User: How does this minibinder sit on its target, a nucleoside triphosphate pyrophosphohydrolase family protein from Actinomycetes?

Target: MSADQHLLVAEFHRAFGHPVALMPTWRDQKTRELRIRLLLEEYDELRAAEAANDRIEIADALADIAYIAHGTMWVHGLPYWANKTFDGTLDDAVEKYRNARTLIEAHLALSVIQVQVRTHADTAGIPFAAVFTEVHASNMSKLGLDGKPIYRADGKILKGPNYFAPDIARILAEVDAA

Starting design: MTEEEAYEAAKKLYSEIGYDPDNDDYSRKEIRESLVNIYKKFSKEKIPFTKKRARALLAYLEELVEYVEELKKR

Structure prediction before any mutation:
């Protein structure tokens, strides 16, 4: 299941021209700093959603963190690896990822992040796989009719004519009604 | 391609370089899943998954698992 999600994110990286290394690779500092910033932004969104007790935004942020973690693994040419035997909180793993100095340190921290976001979803009764699939479909819906990204003159990705936002509220309502 | 088909194709590639991913001595479920992921990606993107890349990935995964096992002893 999580392995399938890893392949979905590879599809996104290919479609949008994001880096995918072909072998395990410790990338340059600028690339690593971008991946860290992306993950910390979504981590901050999760903390805000938790403080507000906003279950829809919690689900969205959990999926986004996992999405970025999968993408970061592809940027480094790393396979998905989620070792359930490691102790660690999400907070600790995010800190370890931010401070990682080697590929192995980064990979291990990302693996704990992947386990912990799914654990958080399970605890909150969030159907993580369904939410993740919806977020992925929404991201892919940004493509133009020719299957390619559309860019503004300054390089910003535009939403194509078939774009739709992820309908997380529907997914949560379906689980609550079951 | 099913997960089983991808695993068998990956296993065939790795046997050509002398590695058996079914060896349970190391509790290598993570290696099996990793082989499937990489094989599926390369096949979908029509990128050759060469023996050189397979060796590099395997060497890295073995180092990673050893690192993790050393952490567990603490």
């Amino acid at each position: 299941m999580s392995a399938d999600q890893h392949l979905l994110v590879a599809e996104f990286h290919r479609a949008f021209g994001h880096p995918v290394a072909l072998m395990p690779t410790w990338r340059d500092q600028k690339t690593r700093e971008l991946r860290i910033r992306l993950l910390l932004e979504e981590y901050d969104e999760l903390r805000a959603a938790e403080a507000a007790n906003d279950r829809i935004e919690i689900a969205d942020a959990l999926a986004d963190i996992a999405y970025i973690a999968h993408g970061t693994m592809w940027v480094h040419g790393l396979p998905y690896w989620a070792n359930k035997t490691f102790d660690g909180t999400l907070d600790d793993a995010v800190e370890k990822y931010r401070n990682a100095r080697t590929l192995i340190e980064a990979h291990l921290a990302l693996s704990v992040i992947q386990v912990q976001v799914r654990t958080h979803a399970d605890t909150a009764g969030i159907p993580f796989a369904a939410v993740f699939t919806e977020v992925h479909a929404s991201n892919m819906s940004k493509l133009g009719l020719d299957g390619k990204p559309i860019y503004r003159a300054d390089g910003k990705i535009l939403k194509g004519p078939n774009y739709f936002a992820p309908d997380i509220a529907r997914i949560l309502a379906e689980v609550d009604a079951a | 391609m099913t997960e089983e088909e991808a695993y068998e194709a990956a296993k065939k590639l790795y046997s050509e370089i002398g590695y058996d991913p079914d060896n349970d001595d190391y509790s290598r479920k993570e290696i099996r899943e990793s082989l499937v992921n990489i094989y599926k990606k390369f096949s979908k993107e029509k990128i050759p998954f060469t023996k050189k890349r397979a060796r590099a990935l395997l060497a890295y995964l073995e180092e990673l698992v050893e690192y993790v096992e050393e952490l567990k002893k603490r």

Expert: All structures and outcomes here come from computational predictions of the interface, not from measurement. The binder lies on a largely nonpolar surface. Its second helix meets target Leu7, Leu22, Trp74, Pro79 and Trp81. Its third runs from target Met23 to Ile104 and Leu108, with binder Tyr60 hydrogen-bonding to target His107.

User: What does Glu63Asp do to the binder?

Expert: The predicted effect is neutral. Glu63 rests against target Ile104, which the shorter Asp only grazes, so that contact seems dispensable. The start remains the working design.

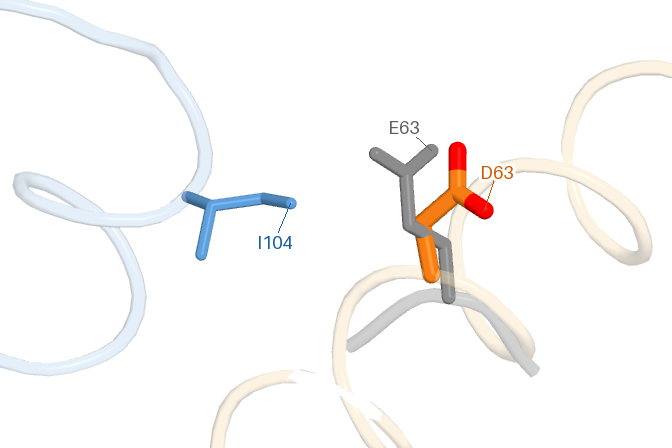
Glu63Asp beside target Ile104, with the old side chain gray, the new one orange and target residues blue. Here and below, any dashes link polar atoms that lie close in one sampled model; the description keeps to bonds found in a majority of the models.

User: And Leu71Glu?

Expert: It makes no appreciable predicted difference and is dropped. Leu71 only brushes target Leu108, while Glu leans on target Phe86.

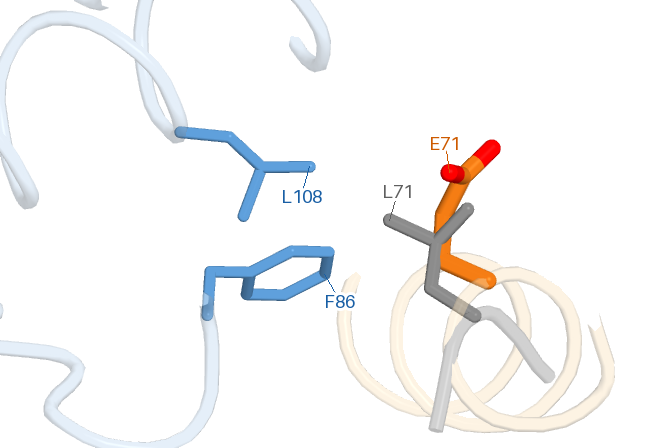
Leu71Glu with target Phe86 and Leu108.

User: What about Phe42Tyr+Tyr67Glu?

Expert: This candidate is neutral and is not kept. Phe42 sits against target Leu22, whereas Tyr hydrogen-bonds to that residue's backbone. Glu67 retains target Ile104 but loses Leu108. A gain and a loss may cancel, or both may be minor.

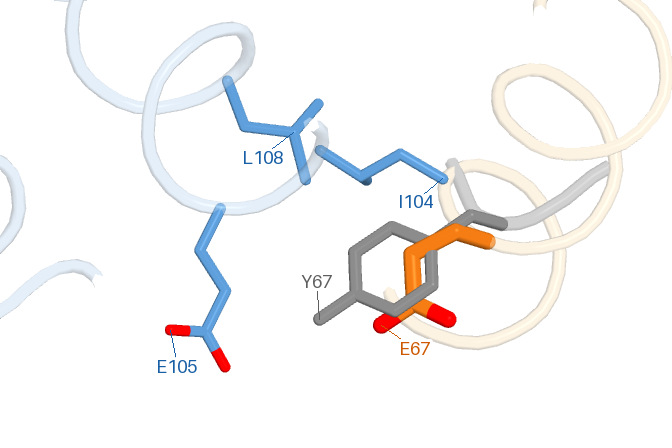
Tyr67Glu near target Ile104, Glu105 and Leu108.

User: How does Lys41Ile+Leu71Ser fare?

Expert: The predicted effect is strongly positive, and this becomes the working design. In the second helix, Ile41 keeps the lysine's contacts with target Leu7 and Trp74 and adds His6. Binder Phe42 also reaches target Trp74, and binder Lys44 reaches target Leu7. Ser71 makes no lasting contact. An uncharged side chain plausibly suits the greasy patch around position 41, though neither edit can be credited alone.

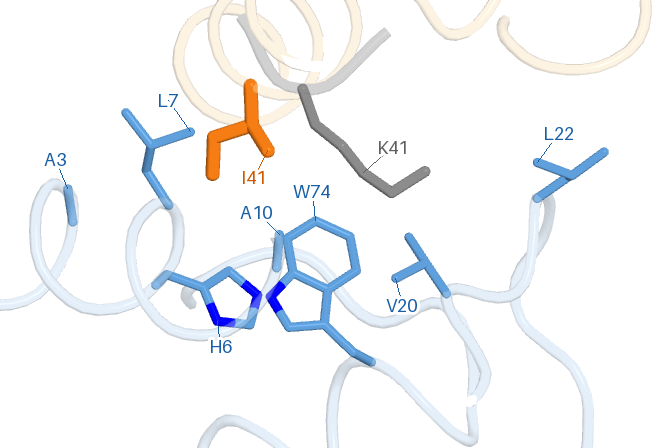
Lys41Ile among target His6, Leu7 and Trp74.

User: What happens with Glu45Asp+Tyr67Trp?

Expert: A large negative effect is predicted, so it is discarded. Asp45 trades a backbone hydrogen bond to target Arg14 for a salt bridge, and Trp67 loses target Leu108. The newly gained contacts with target His6, Trp74 and Leu7 also go. That may matter more, since losing Leu108 was tolerated with Glu67.

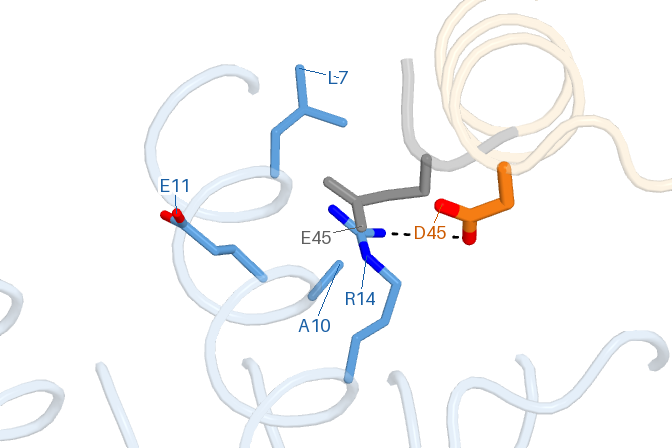
Glu45Asp near target Glu11 and Arg14.

User: And Tyr26Phe+Ala56Gln?

Expert: The effect is strongly negative, leaving the working design unchanged. Neither residue at 26 holds a contact. Ala56, in the third helix, nestles against target Met23, which Gln hardly meets, and binder Ile38 and Phe42 lose target Trp74. A longer side chain may fit poorly at 56, but the edits are not separated.

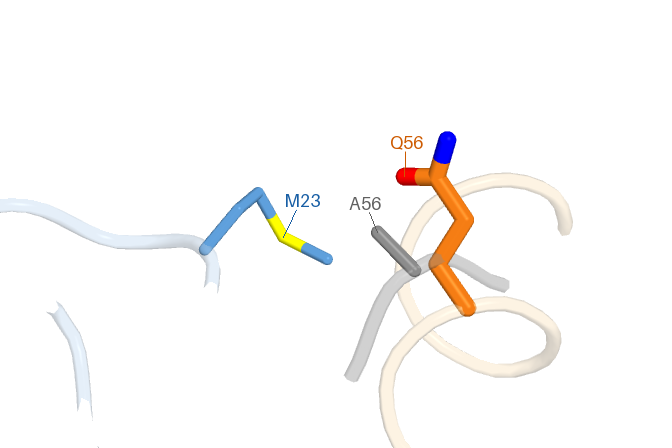
Ala56Gln beside target Met23.

User: What does Ile41Met+Ile47Val do?

Expert: Its predicted effect is negative, and it is dropped. Met41 keeps target Trp74 but loses His6 and Leu7, while the shorter Val47, in the loop, lets go of target Arg14. The binder shifts position, perhaps because both footholds loosen together.

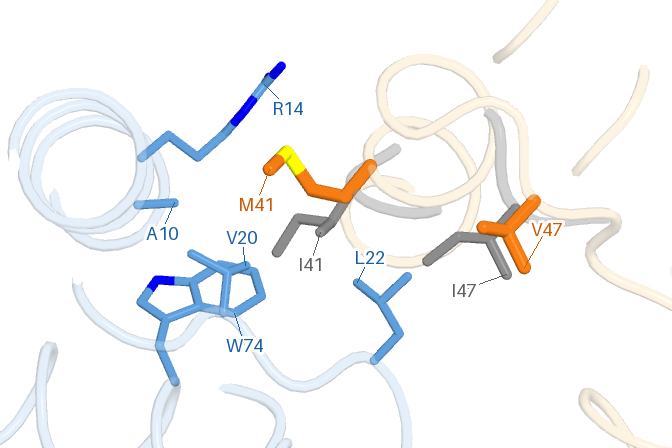
Ile41Met+Ile47Val near target Arg14, Leu22 and Trp74, with the old binder laid onto the new pose.

User: How about Ala56Met+Leu57Trp?

Expert: The prediction is strongly negative, so neither edit stays. Met56 still touches target Met23. Trp57 extends the leucine's contacts with target Pro24 and Pro79 to Met23, Gly77 and Leu78, and hydrogen-bonds to target Leu22's backbone. Yet binder Ile38 and Phe42 lose target Trp74, suggesting that the added bulk unseats the neighboring helix.

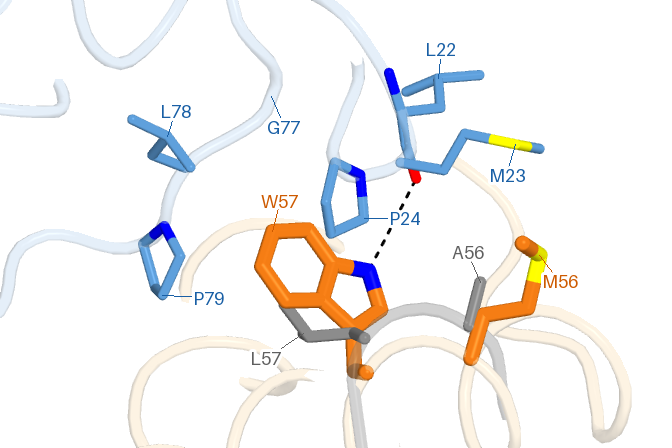
Ala56Met+Leu57Trp against target Leu22, Met23, Pro24 and Pro79.

User: And Ser27Asp?

Expert: It has a large negative effect and is discarded. Neither side chain steadily touches the target, so direct contacts do not explain this. Farther along the same helix, Ile41, Phe42 and Lys44 each lose a contact, hinting at an indirect cause.

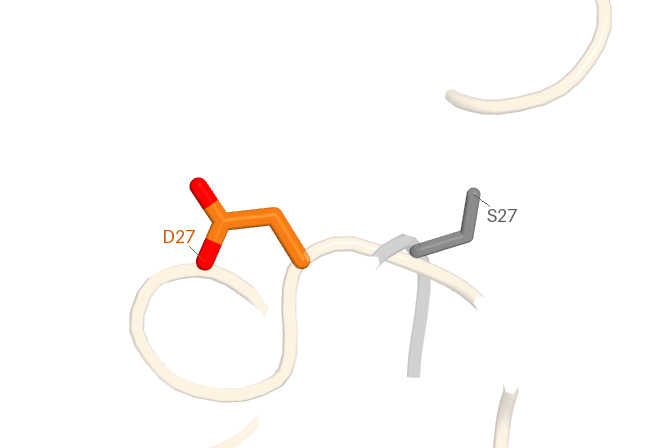
Ser27Asp, with no target residue close enough to draw.

User: What comes of Ile41Phe?

Expert: The predicted effect is positive, making this the working design. The ring gives up target His6 and Leu7, keeps Trp74, and reaches Ala10, Arg14 and Val20. Binder Lys40 now covers target Leu7, and binder Asn37 hydrogen-bonds to target Ala3's backbone. A broad aromatic side chain seems to fill this patch better, despite some neighboring contacts being lost.

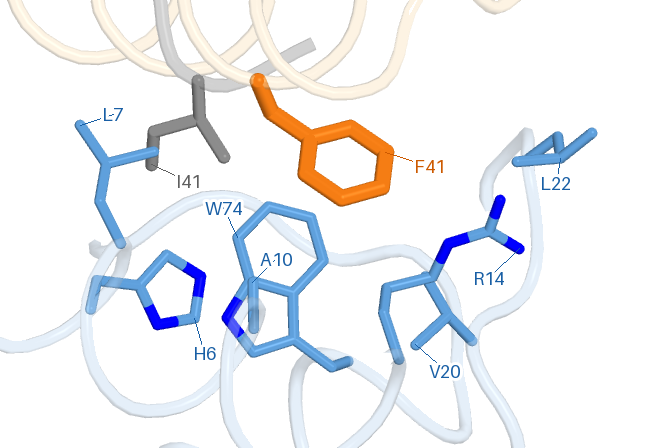
Ile41Phe among target Ala10, Arg14, Val20 and Trp74.

User: And Asn37Thr?

Expert: Essentially no change is predicted, so Asn stays. Thr keeps the contact with target Leu7 but drops the hydrogen bond to target Ala3, which apparently contributes little.

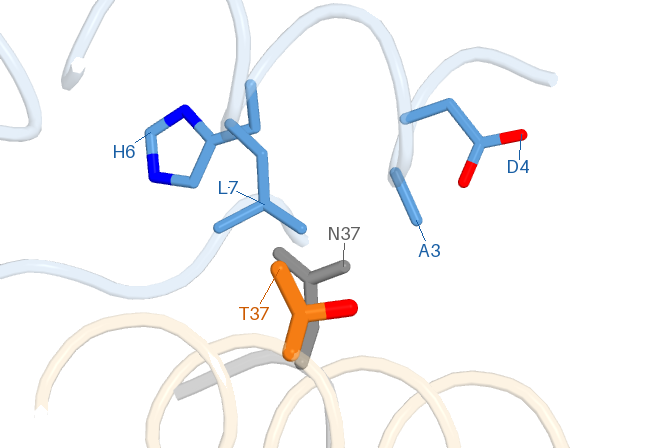
Asn37Thr near target Ala3 and Leu7.

User: What about Glu45Phe?

Expert: The effect is neutral, and Glu stays. In the working design, Glu45 forms a salt bridge with target Arg14. Phe instead lies across target Ala10, Glu11 and Arg14, so extra packing may offset the lost charge pair.

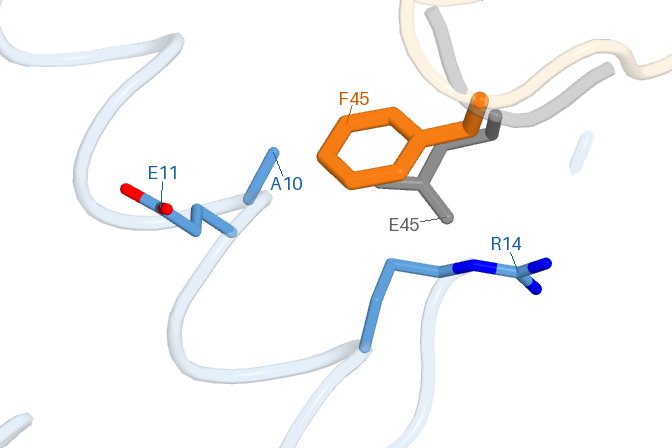
Glu45Phe with target Ala10, Glu11 and Arg14.

User: How does Ala56Ser+Tyr67Met turn out?

Expert: Strongly negative in the prediction, and it is dropped. Ser56 still meets target Met23, while Met67 loses target Leu108. Binder Leu61 and Val65 leave target Trp81, and binder Leu64 leaves target Ile104. The third helix seems less well seated, though either edit could be responsible.

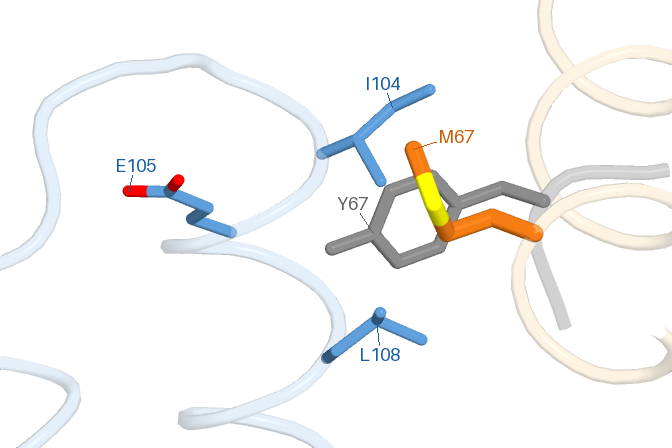
Tyr67Met near target Ile104, Glu105 and Leu108.

User: And Phe42Trp+Leu64Val?

Expert: The predicted effect is large and negative, so the working design stands. Trp42 keeps target Leu22 and adds Val20. Leu64 spans target Trp81, Ile104 and Leu108, but Val falls short of Leu108, and binder Leu61 and Val65 lose target Trp81. Valine, shorter and less suited to helices, may be the cause.

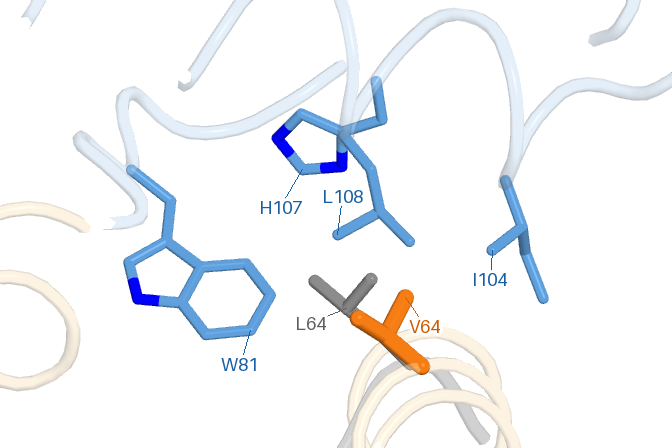
Leu64Val among target Trp81, Ile104 and Leu108.

User: What does Ile38Gln+Lys44Asn do?

Expert: The effect is positive, and both edits join the working design. Gln38 lies against target Trp74 and Pro79, as Ile did. Lys44 skims target Glu11, whereas Asn skims target Leu7. Nearby, binder Asn37, Phe41 and Ile47 gain target Tyr80, Leu22 and Arg14, respectively. The benefit may come from the second helix settling more snugly, with neither edit isolated.

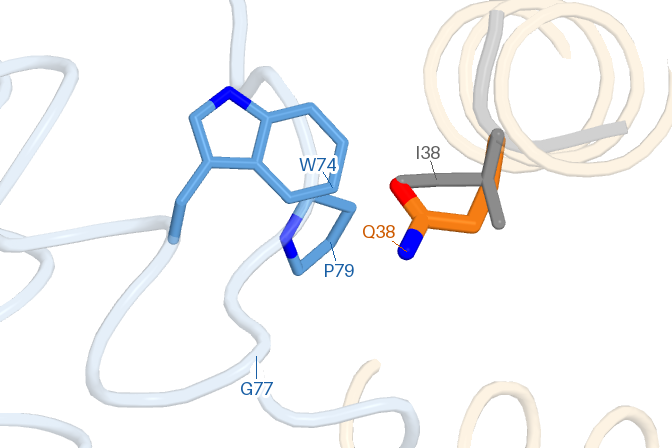
Ile38Gln beside target Trp74, Gly77 and Pro79.

User: How about Glu30Leu+Glu45Tyr?

Expert: A negative effect is predicted, and the candidate is dropped. Leu30 keeps target Trp81 and adds Asn83. Tyr45 touches target Arg14 without a salt bridge, though Phe tolerated that loss. The contacts just gained by binder Asn37, Phe41 and Ile47 vanish, and binder Glu3 nears the like-charged target Asp4. Either could contribute.

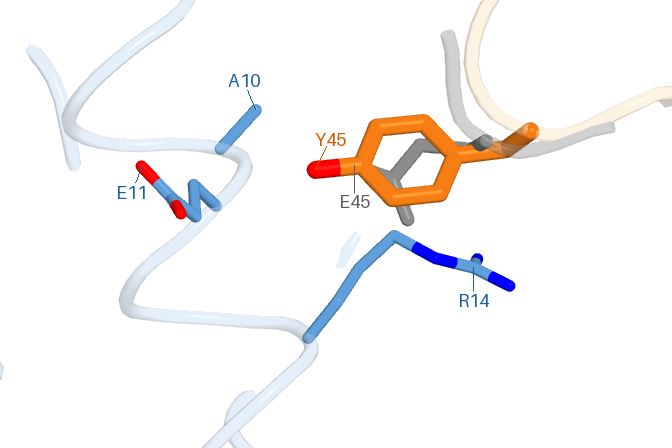
Glu45Tyr near target Ala10, Glu11 and Arg14.

User: And Glu33Pro+Phe42Trp?

Expert: The predicted effect is neutral, so it is not adopted. Position 33 only grazes the target around Tyr80 either way, and Trp42 loses target Leu22. Tolerating Trp here points toward Leu64Val as the earlier problem, although the backgrounds differ.

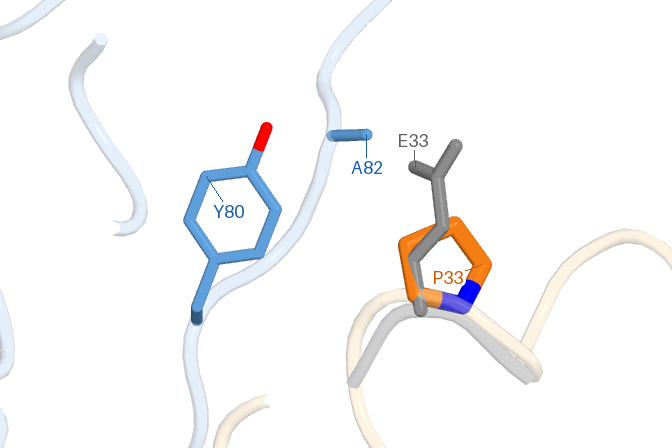
Glu33Pro near target Tyr80 and Ala82.

User: Which design is best overall?

Expert: The one carrying Ile38Gln+Lys41Phe+Lys44Asn+Leu71Ser. Its predicted effect relative to the start is strongly positive, and its interface is modelled with confidence.

Final design: MTEEEAYEAAKKLYSEIGYDPDNDDYSRKEIRESLVNQYKFFSNEKIPFTKKRARALLAYLEELVEYVEESKKR

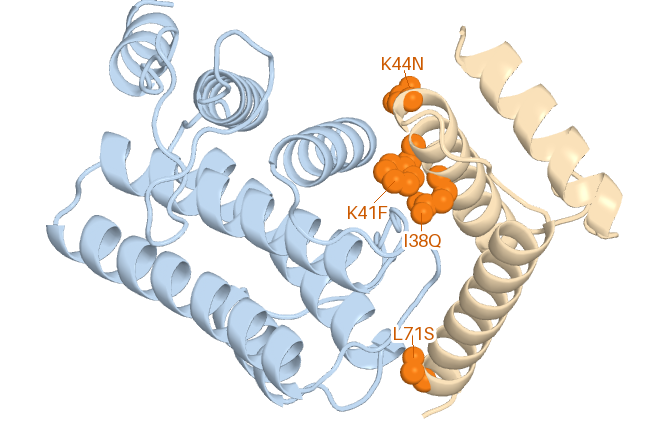
The final complex, with the target pale blue, the binder pale orange and side chains that differ from the start as orange spheres.

User: What does this target want from a binder?

Expert: The predictions favor an aromatic ring at binder position 41, filling the patch formed by target Ala10, Val20, Leu22 and Trp74. Beside it, Gln suits 38 when paired with Asn44, and Ile47 reaches target Arg14 and Leu22. On the third helix, they favor keeping Ala56 against target Met23, Leu57 against target Pro79, and Leu64 across target Trp81, Ile104 and Leu108, though this evidence comes from paired edits. Binder Tyr60 contacts the target broadly but is never varied.

Binder positions 37, 42, 45, 63 and 71 accept some variety, and an added hydrogen bond or salt bridge does not guarantee improvement. The predictions argue against extra bulk at 56 and 57, a shorter side chain at 64, and Asp at 27, even though that position lies outside the interface.